Interviewer: The site is a helical stretch of a PD-(D/E)XK motif protein from Pseudomonas lundensis, where oily and aromatic side chains lie among charged ones. How does a 75-residue minibinder cover the first kind while accommodating the second?

The target is: MSTKLGAIQLHALTKKREVIAGFLSRVRLWQAFFEKQGDDGLSEEAQRGLYGELRFLKDHAFASAHNLETAVLSWTGPRSRQHDFQFGHAAVEIKTSTSKQHQKLQIASEQQLDETTVGKLYLYYLSVALIESGSDNLPSLVDDIRASLSLHTGALSEFNNLLIEAGYIDSQRSKYDSTGYSTRESAVFLVEKDFPRIRENEIRAGVGDVKYSISVAQCRNYEIPVSELAVSIKEVC

The starting binder is: RRREERRRRRERREMLMKIIKKAIELAEKMLRDGGDDEDIREIIFLLRLLQRMFRDSEAMREFAKEAIEMLRALR

Folding the sequences together gives this model.
């Protein structure tokens, strides 16, 4: 960079690359958005799943964190990562259910409950009742989380980007605000040993994309105090 | 009518994802190899096509408007 003209051209090329990189980043957020929903918004199952992830973020990640920016970044579910939350060497899968009896959890793959890639794997179970026009709904929870982040501009911006990647935009809130949720119970299970699951090394070579259900009753043998999960969150956030 | 509607929705979504993928491919090429005005025009054409095909989608209008505005900074 020895000439004024050469320096001006390098600056212009640097700006062009920055604009293109920013454009690509935004288009990828929207690509993820459209992958999560069709023309009609999120399905009821997807809405419930997102509510459960956000409820965990608010009630446990934020509650235990010293740094809310790190807590927001721990929410890896929208980016199609292996687990819904990642706290260093600990990961959390969120399962939200409406069943009152004979409770089962739907497991989407043989990787969801495989702890070999993390130090600890937790399953956070959230049982909810659906409340028609209830005040605790997906949009209100989104706004509640935004309020918690109001003095943390970077974290708020990242949270809003994660919402897009999860398939949620504010212009569609009227699709979701008639479905309220009330927590029946929540529990934390440590995924270890004989936890009810199918792992990749337990299936024949060439078989994959296994979807199955597990009994919540059998998971109860692995229930731990929520304070143990809180320790894992505090160590990183 | 319901069967036709579902097929139409699926075809529209497939087209949407193809157009977005093409825009991504062009932008990735521009980052690797440097871009020219023709690449930028092609991306803007794709985004405007999305606006026209999906006029009834508030999400698509929001996406396309944001994306086109970012590229106009390149002049």
């Amino acid at each position: 960079m020895s000439t004024k003209l050469g320096a001006i051209q390098l600056h212009a090329l640097t700006k062009k690359r920055e604009v293109i990189a920013g454009f690509l980043s935004r288009v990828r957020l929207w690509q993820a958005f459209f992958e999560k929903q069709g023309d009609d918004g999120l399905s009821e199952e997807a809405q419930r799943g997102l509510y459960g992830e956000l409820r965990f973020l608010k009630d446990h990640a934020f509650a235990s964190a010293h740094n809310l920016e790190t807590a927001v970044l721990s929410w890896t579910g929208p980016r199609s990562r292996q687990h819904d939350f990642q706290f260093g060497h600990a990961a959390v899968e969120i399962k939200t259910s409406t069943s009152k009896q004979h409770q089962k959890l739907q497991i989407a793959s043989e990787q969801q409950l495989d702890e070999t890639t993390v130090g600890k794997l937790y399953l956070y179970y959230l049982s909810v009742a659906l409340i028609e026009s209830g005040s605790d709904n997906l949009p209100s929870l989104v706004d509640d989380i935004r309020a918690s982040l109001s003095l943390h501009t970077g974290a708020l911006s990242e949270f809003n980007n994660l919402l897009i990647e999860a398939g949620y935009i504010d212009s569609q809130r009227s699709k979701y605000d008639s479905t309220g949720y009330s927590t029946r119970e929540s529990a934390v299970f440590l995924v270890e040993k004989d936890f009810p699951r199918i792992r990749e090394n337990e299936i024949r070579a060439g078989v994959g994309d296994v979807k199955y259900s597990i009994s919540v009753a059998q998971c109860r043998n692995y229930e731990i105090p929520v304070s143990e999960l809180a320790v894992s969150i505090k160590e990183v956030c | 009518r319901r069967r036709e509607e579902r097929r139409r929705r699926r075809e529209r979504r497939e087209m949407l994802m193809k157009i977005i993928k093409k825009a991504i491919e062009l932008a990735e090429k521009m980052l690797r190899d440097g871009g020219d005005d023709e690449d930028i025009r092609e991306i803007i054409f794709l985004l405007r096509l999305l606006q026209r095909m999906f006029r009834d989608s508030e999400a698509m209008r929001e996406f396309a408007k944001e994306a086109i505005e970012m590229l106009r900074a390149l002049r």

Designer: Mainly with its first and third helices. Every structure and every verdict on binding here comes from computation, with no experimental measurement behind it. Each round is compared with the template, the best design so far.

Interviewer: The first round changes the binder's M to Y at position 17 and E to W at position 62. What happens?

Designer: M17 lies against target F34 and E35, and E62 against target W30. The pair ranks worse. W62 keeps its partner, but Y17 loses F34, as does the binder's I20. Poorer coverage of that ring may be the cost, though neither change is tested alone.

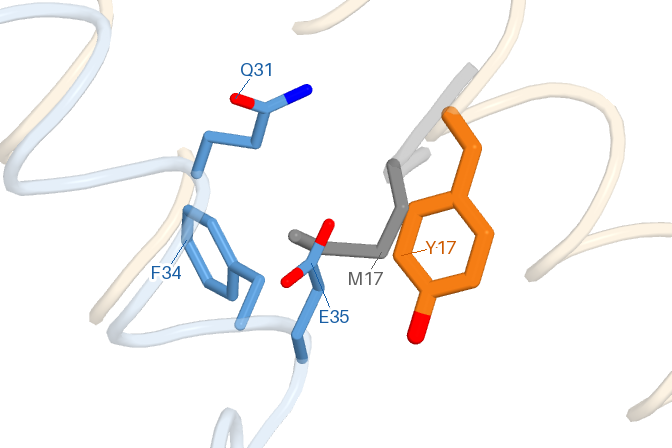
M to Y at position 17 beside target Q31, F34 and E35, with the old side chain gray, the new one orange and target residues blue. These views use one predicted model apiece and draw its polar contacts as dashes; the text counts only contacts that most of the models share.

Interviewer: What about I to M at position 43 with E to R at position 66?

Designer: I43 touches target F23, while E66 forms a salt bridge with target R26 and a hydrogen bond to W30. Predicted affinity falls. M43 still reaches F23, but R66 loses both polar links and puts a positive charge beside R26, a likely source of repulsion.

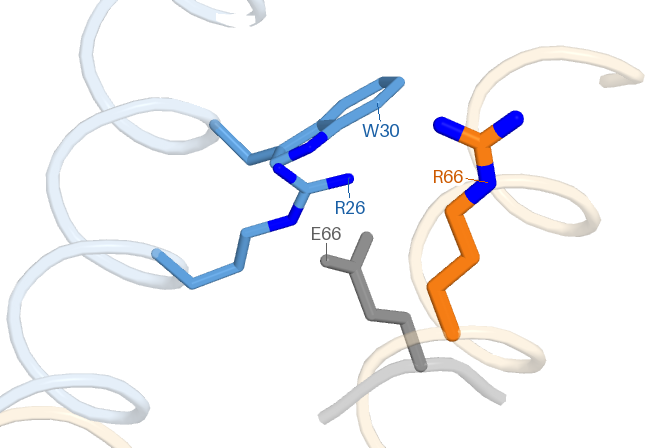
E to R at position 66, with target R26 and W30.

Interviewer: Next come L to Y at position 31, E to D at position 66 and A to G at position 73.

Designer: L31 meets target R17, I20 and A21, E66 holds R26 and W30, and A73 has no stable partner. The modelled interface improves, and all three enter the template. Y31 and D66 keep the old contacts, while the binder's E62 gains a hydrogen bond to target D170's backbone. The credit can't be divided.

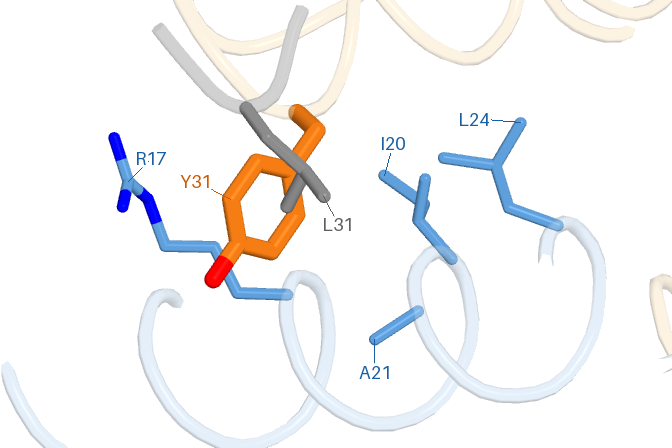
L to Y at position 31, with target R17, I20, A21 and L24.

Interviewer: And Y to F at position 31?

Designer: Y31 covers those same three target residues, and its backbone hydrogen-bonds to R17. Predicted affinity holds steady, so tyrosine stays. Phenylalanine preserves these contacts, suggesting the hydroxyl adds little.

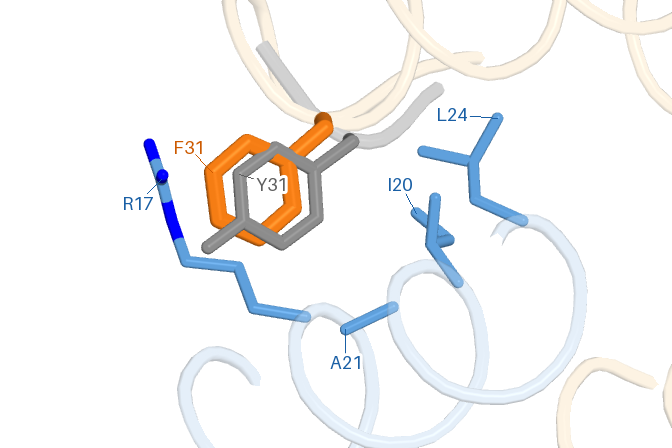
Y to F at position 31, with target R17, I20, A21 and L24.

Interviewer: How does A to G at position 59 fare?

Designer: A59 rests against target F34. This version ranks worse. Glycine gains a backbone hydrogen bond to target D39 but loses F34. The missing methyl group probably matters, and glycine may also loosen the helix.

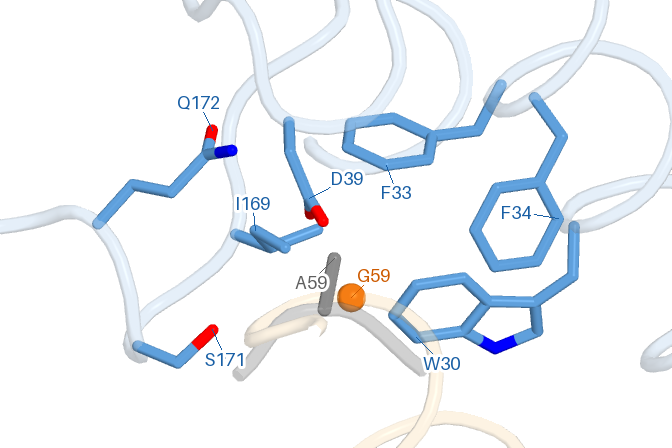
A to G at position 59, with target W30, F33, F34, D39, I169, S171 and Q172.

Interviewer: What does L to M at position 74 do?

Designer: L74 lies along target K16 and V19. The ranking is about level, and leucine remains. Methionine keeps both and adds target I20, so either nonpolar chain seems adequate.

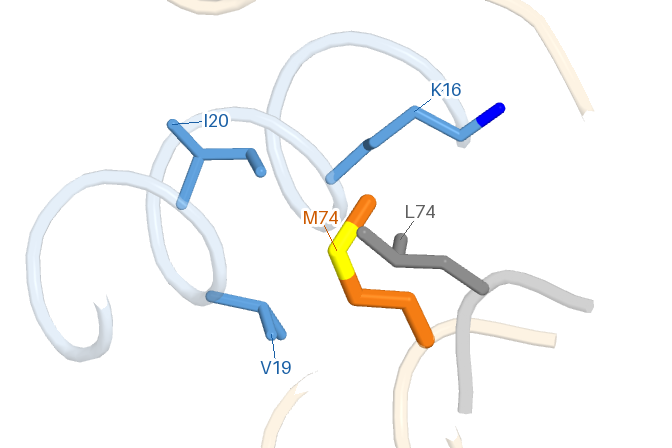
L to M at position 74, with target K16, V19 and I20.

Interviewer: Now S to N at position 57, F to W at position 63 and L to D at position 74.

Designer: S57, in a loop, hydrogen-bonds to target D39. F63 nestles among target V27, W30 and F34, and L74 covers K16 and V19. Predicted affinity decreases sharply. The binder shifts: N57 loses the hydrogen bond, W63 trades F34 for F23 and R26, and D74 has no lasting contact. A bulkier ring and a charge in place of leucine could each contribute.

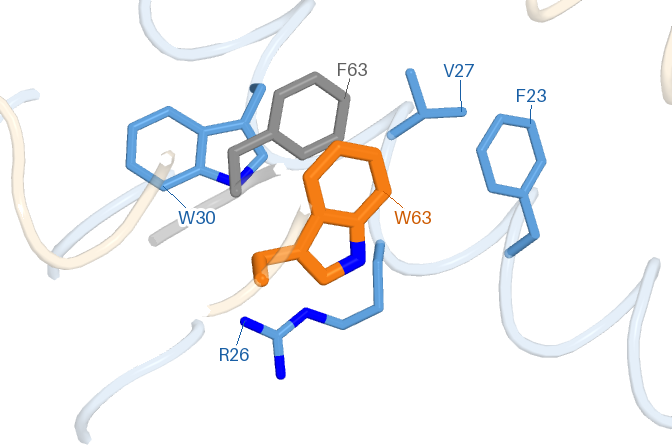
F to W at position 63, with target F23, R26, V27 and W30 and the old binder overlaid on the new pose.

Interviewer: What about S to P at position 57, alone?

Designer: Again the starting point is serine's bond to target D39. The design ranks far worse. Proline makes no consistent contact, and the binder's A59 and E62 lose target F34 and W30. Its rigid backbone may misplace the start of the third helix.

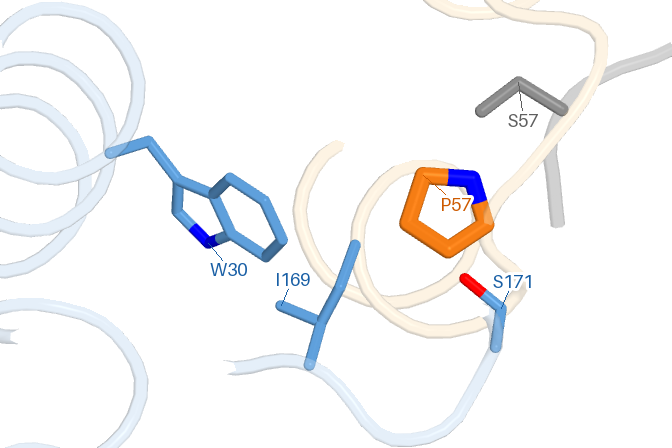
S to P at position 57, with target W30, I169 and S171 and the old binder overlaid on the new pose.

Interviewer: And I to Y at position 43?

Designer: I43 reaches from the second helix to target F23. The modelled interface deteriorates badly. Tyrosine still touches F23, but the binder's L47 no longer does, so the larger ring probably crowds this cluster.

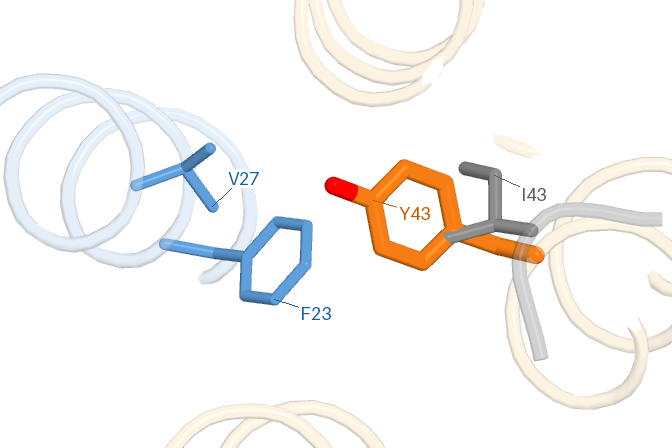
I to Y at position 43, with target F23 and V27.

Interviewer: Take L to V at position 16, G to Y at position 35 and A to V at position 67.

Designer: L16 touches target F34, G35's backbone hydrogen-bonds to target K16, and A67 just grazes F23 and V27. Predicted affinity decreases. V16 keeps F34, Y35 swaps the hydrogen bond for contact with target K16 and I20, and V67 presses against F23, R26 and V27. Valine suits helices poorly, which may offset the added contact, but the cause isn't isolated.

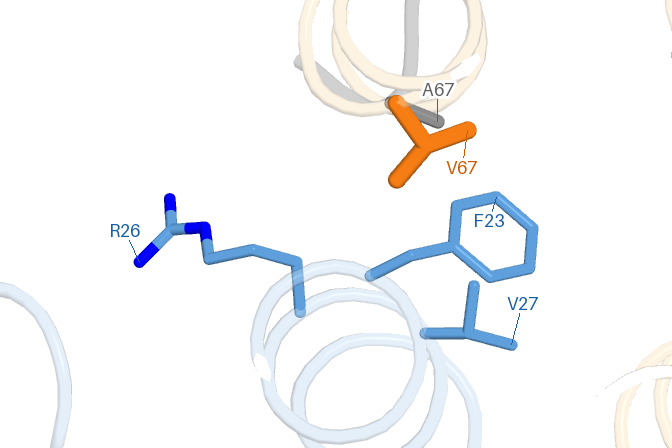
A to V at position 67, with target F23, R26 and V27.

Interviewer: What comes of E to W at position 28?

Designer: E28 touches target L24 and pairs with the charge of R28. Predicted affinity is essentially unchanged, so glutamate stays. Tryptophan keeps L24 without the salt bridge, which suggests that bridge is replaceable.

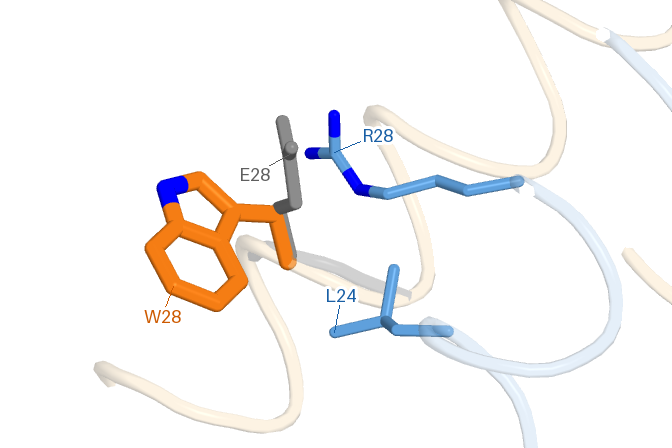
E to W at position 28, with target L24 and R28.

Interviewer: Then I to H at position 24, G to D at position 35 and L to Y at position 71?

Designer: I24 covers target L24 and V27, G35 bonds to K16, and L71 meets F23. Predicted affinity falls steeply. H24 loses target L24 but hydrogen-bonds to Q31, D35 forms a salt bridge with K16, and Y71 retains F23. The new polar links may not repay placing polar groups against an oily surface.

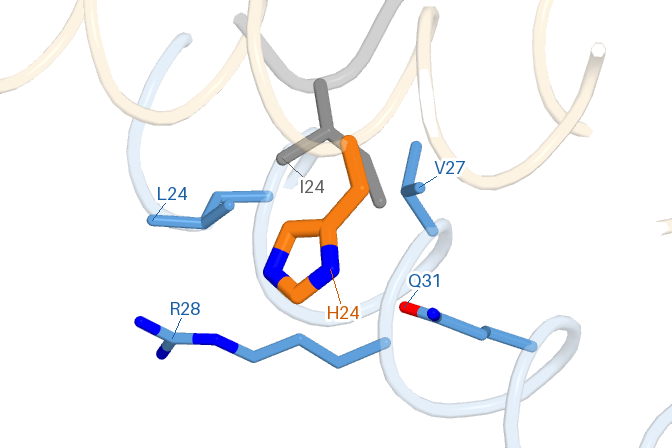
I to H at position 24, with target L24, V27, R28 and Q31.

Interviewer: How about M to A at position 60?

Designer: M60 leans on target F34. Predicted affinity rises, and alanine joins the template. It only brushes F34, with no contacts gained elsewhere, so contacts don't explain the result. Perhaps methionine crowds the ring, or alanine steadies the helix.

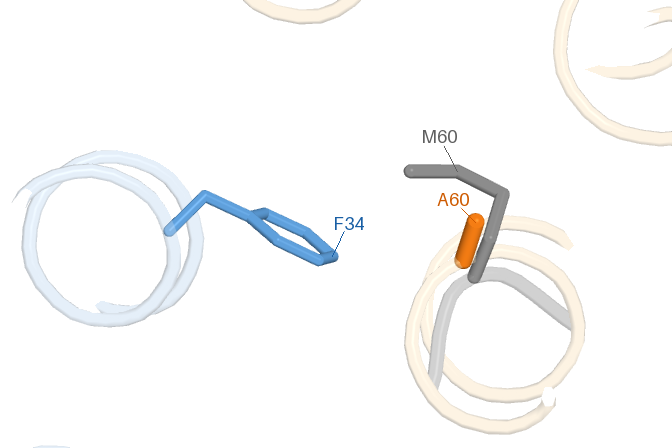
M to A at position 60, with target F34.

Interviewer: And F to Y at position 63?

Designer: F63 sits among target V27, W30 and F34. With tyrosine, the design ranks much worse. Those partners remain, though the binder's L47 loses target F23. The hydroxyl is probably costly to bury in a snug, nonpolar space.

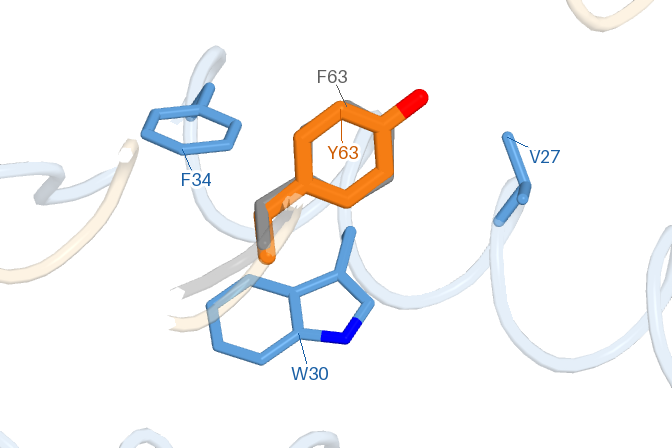
F to Y at position 63, with target V27, W30 and F34.

Interviewer: What of R to H at position 13 with E to P at position 58?

Designer: R13 hydrogen-bonds to the backbone of target F34 and E35, while E58 skims target S171. Predicted affinity increases, and both are carried forward. H13 loses those bonds, P58 still only skims S171, and the binder's S57 releases target D39 as its I24 gains Q31. Contacts explain little, but proline often suits a helix's first turn.

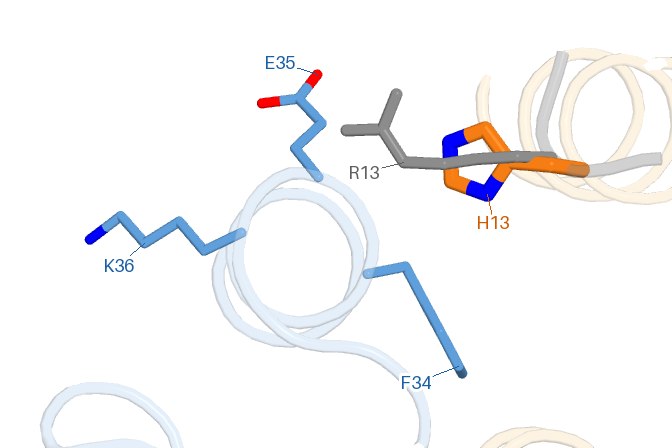
R to H at position 13, with target F34, E35 and K36.

Interviewer: Next, R to K at position 9 and G to F at position 35.

Designer: R9 has no regular partner in this template, and G35's backbone bonds to target K16. The design ranks about equally, and neither change is kept. K9 stays unengaged, while F35 lies against K16 without the hydrogen bond, possibly an even trade.

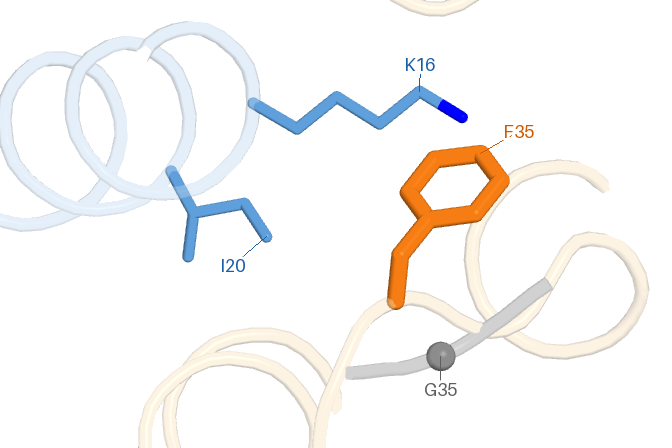
G to F at position 35, with target K16 and I20.

Interviewer: And P to A at position 58?

Designer: P58 makes only glancing contact with target S171. Predicted affinity falls, so proline stays. Alanine's contact is just as faint, which points to proline helping through backbone shape.

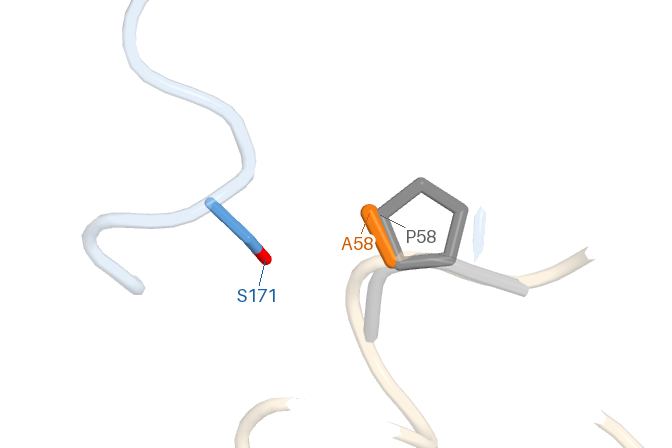
P to A at position 58, with target S171.

Interviewer: Which design comes out best overall?

Designer: The template carrying H13, Y31, P58, A60, D66 and G73. It ranks far better than the start, with a confidently predicted interface.

Its sequence is: RRREERRRRRERHEMLMKIIKKAIELAEKMYRDGGDDEDIREIIFLLRLLQRMFRDSPAAREFAKDAIEMLRGLR

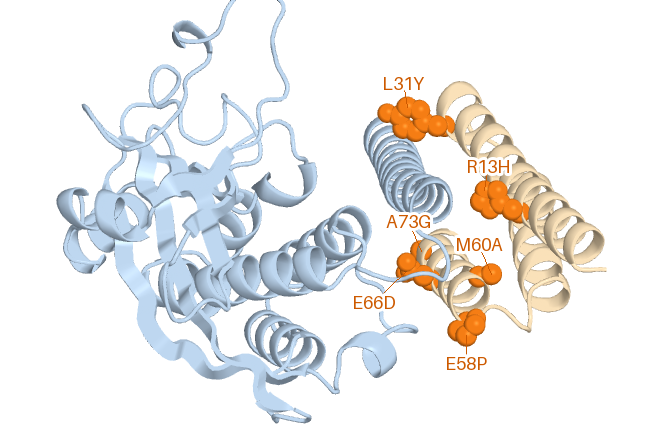
The final complex, with the target pale blue, the binder pale orange and side chains that differ from the start as orange spheres.

Interviewer: So what does this target want from a binder?

Designer: The predictions favor closely fitted nonpolar side chains. Binder F63 sits among target V27, W30 and F34. Binder L16, M17, I20 and A59 also cover F34, with a small alanine preferred at 60. Binder A27, I43, L47, M70 and L71 surround target F23, and binder I24 covers V27.

Toward the edges, they favor an acid at binder position 66 facing target R26 and W30, and proline at 58. They accept either tyrosine or phenylalanine at 31, and leucine or methionine at 74.

They disfavor tyrosine at 43 or 63, proline at 57 and glycine at 59. Arginine at 66, tryptophan at 63, histidine at 24 and aspartate at 74 also look unfavorable, though each appears only alongside other changes.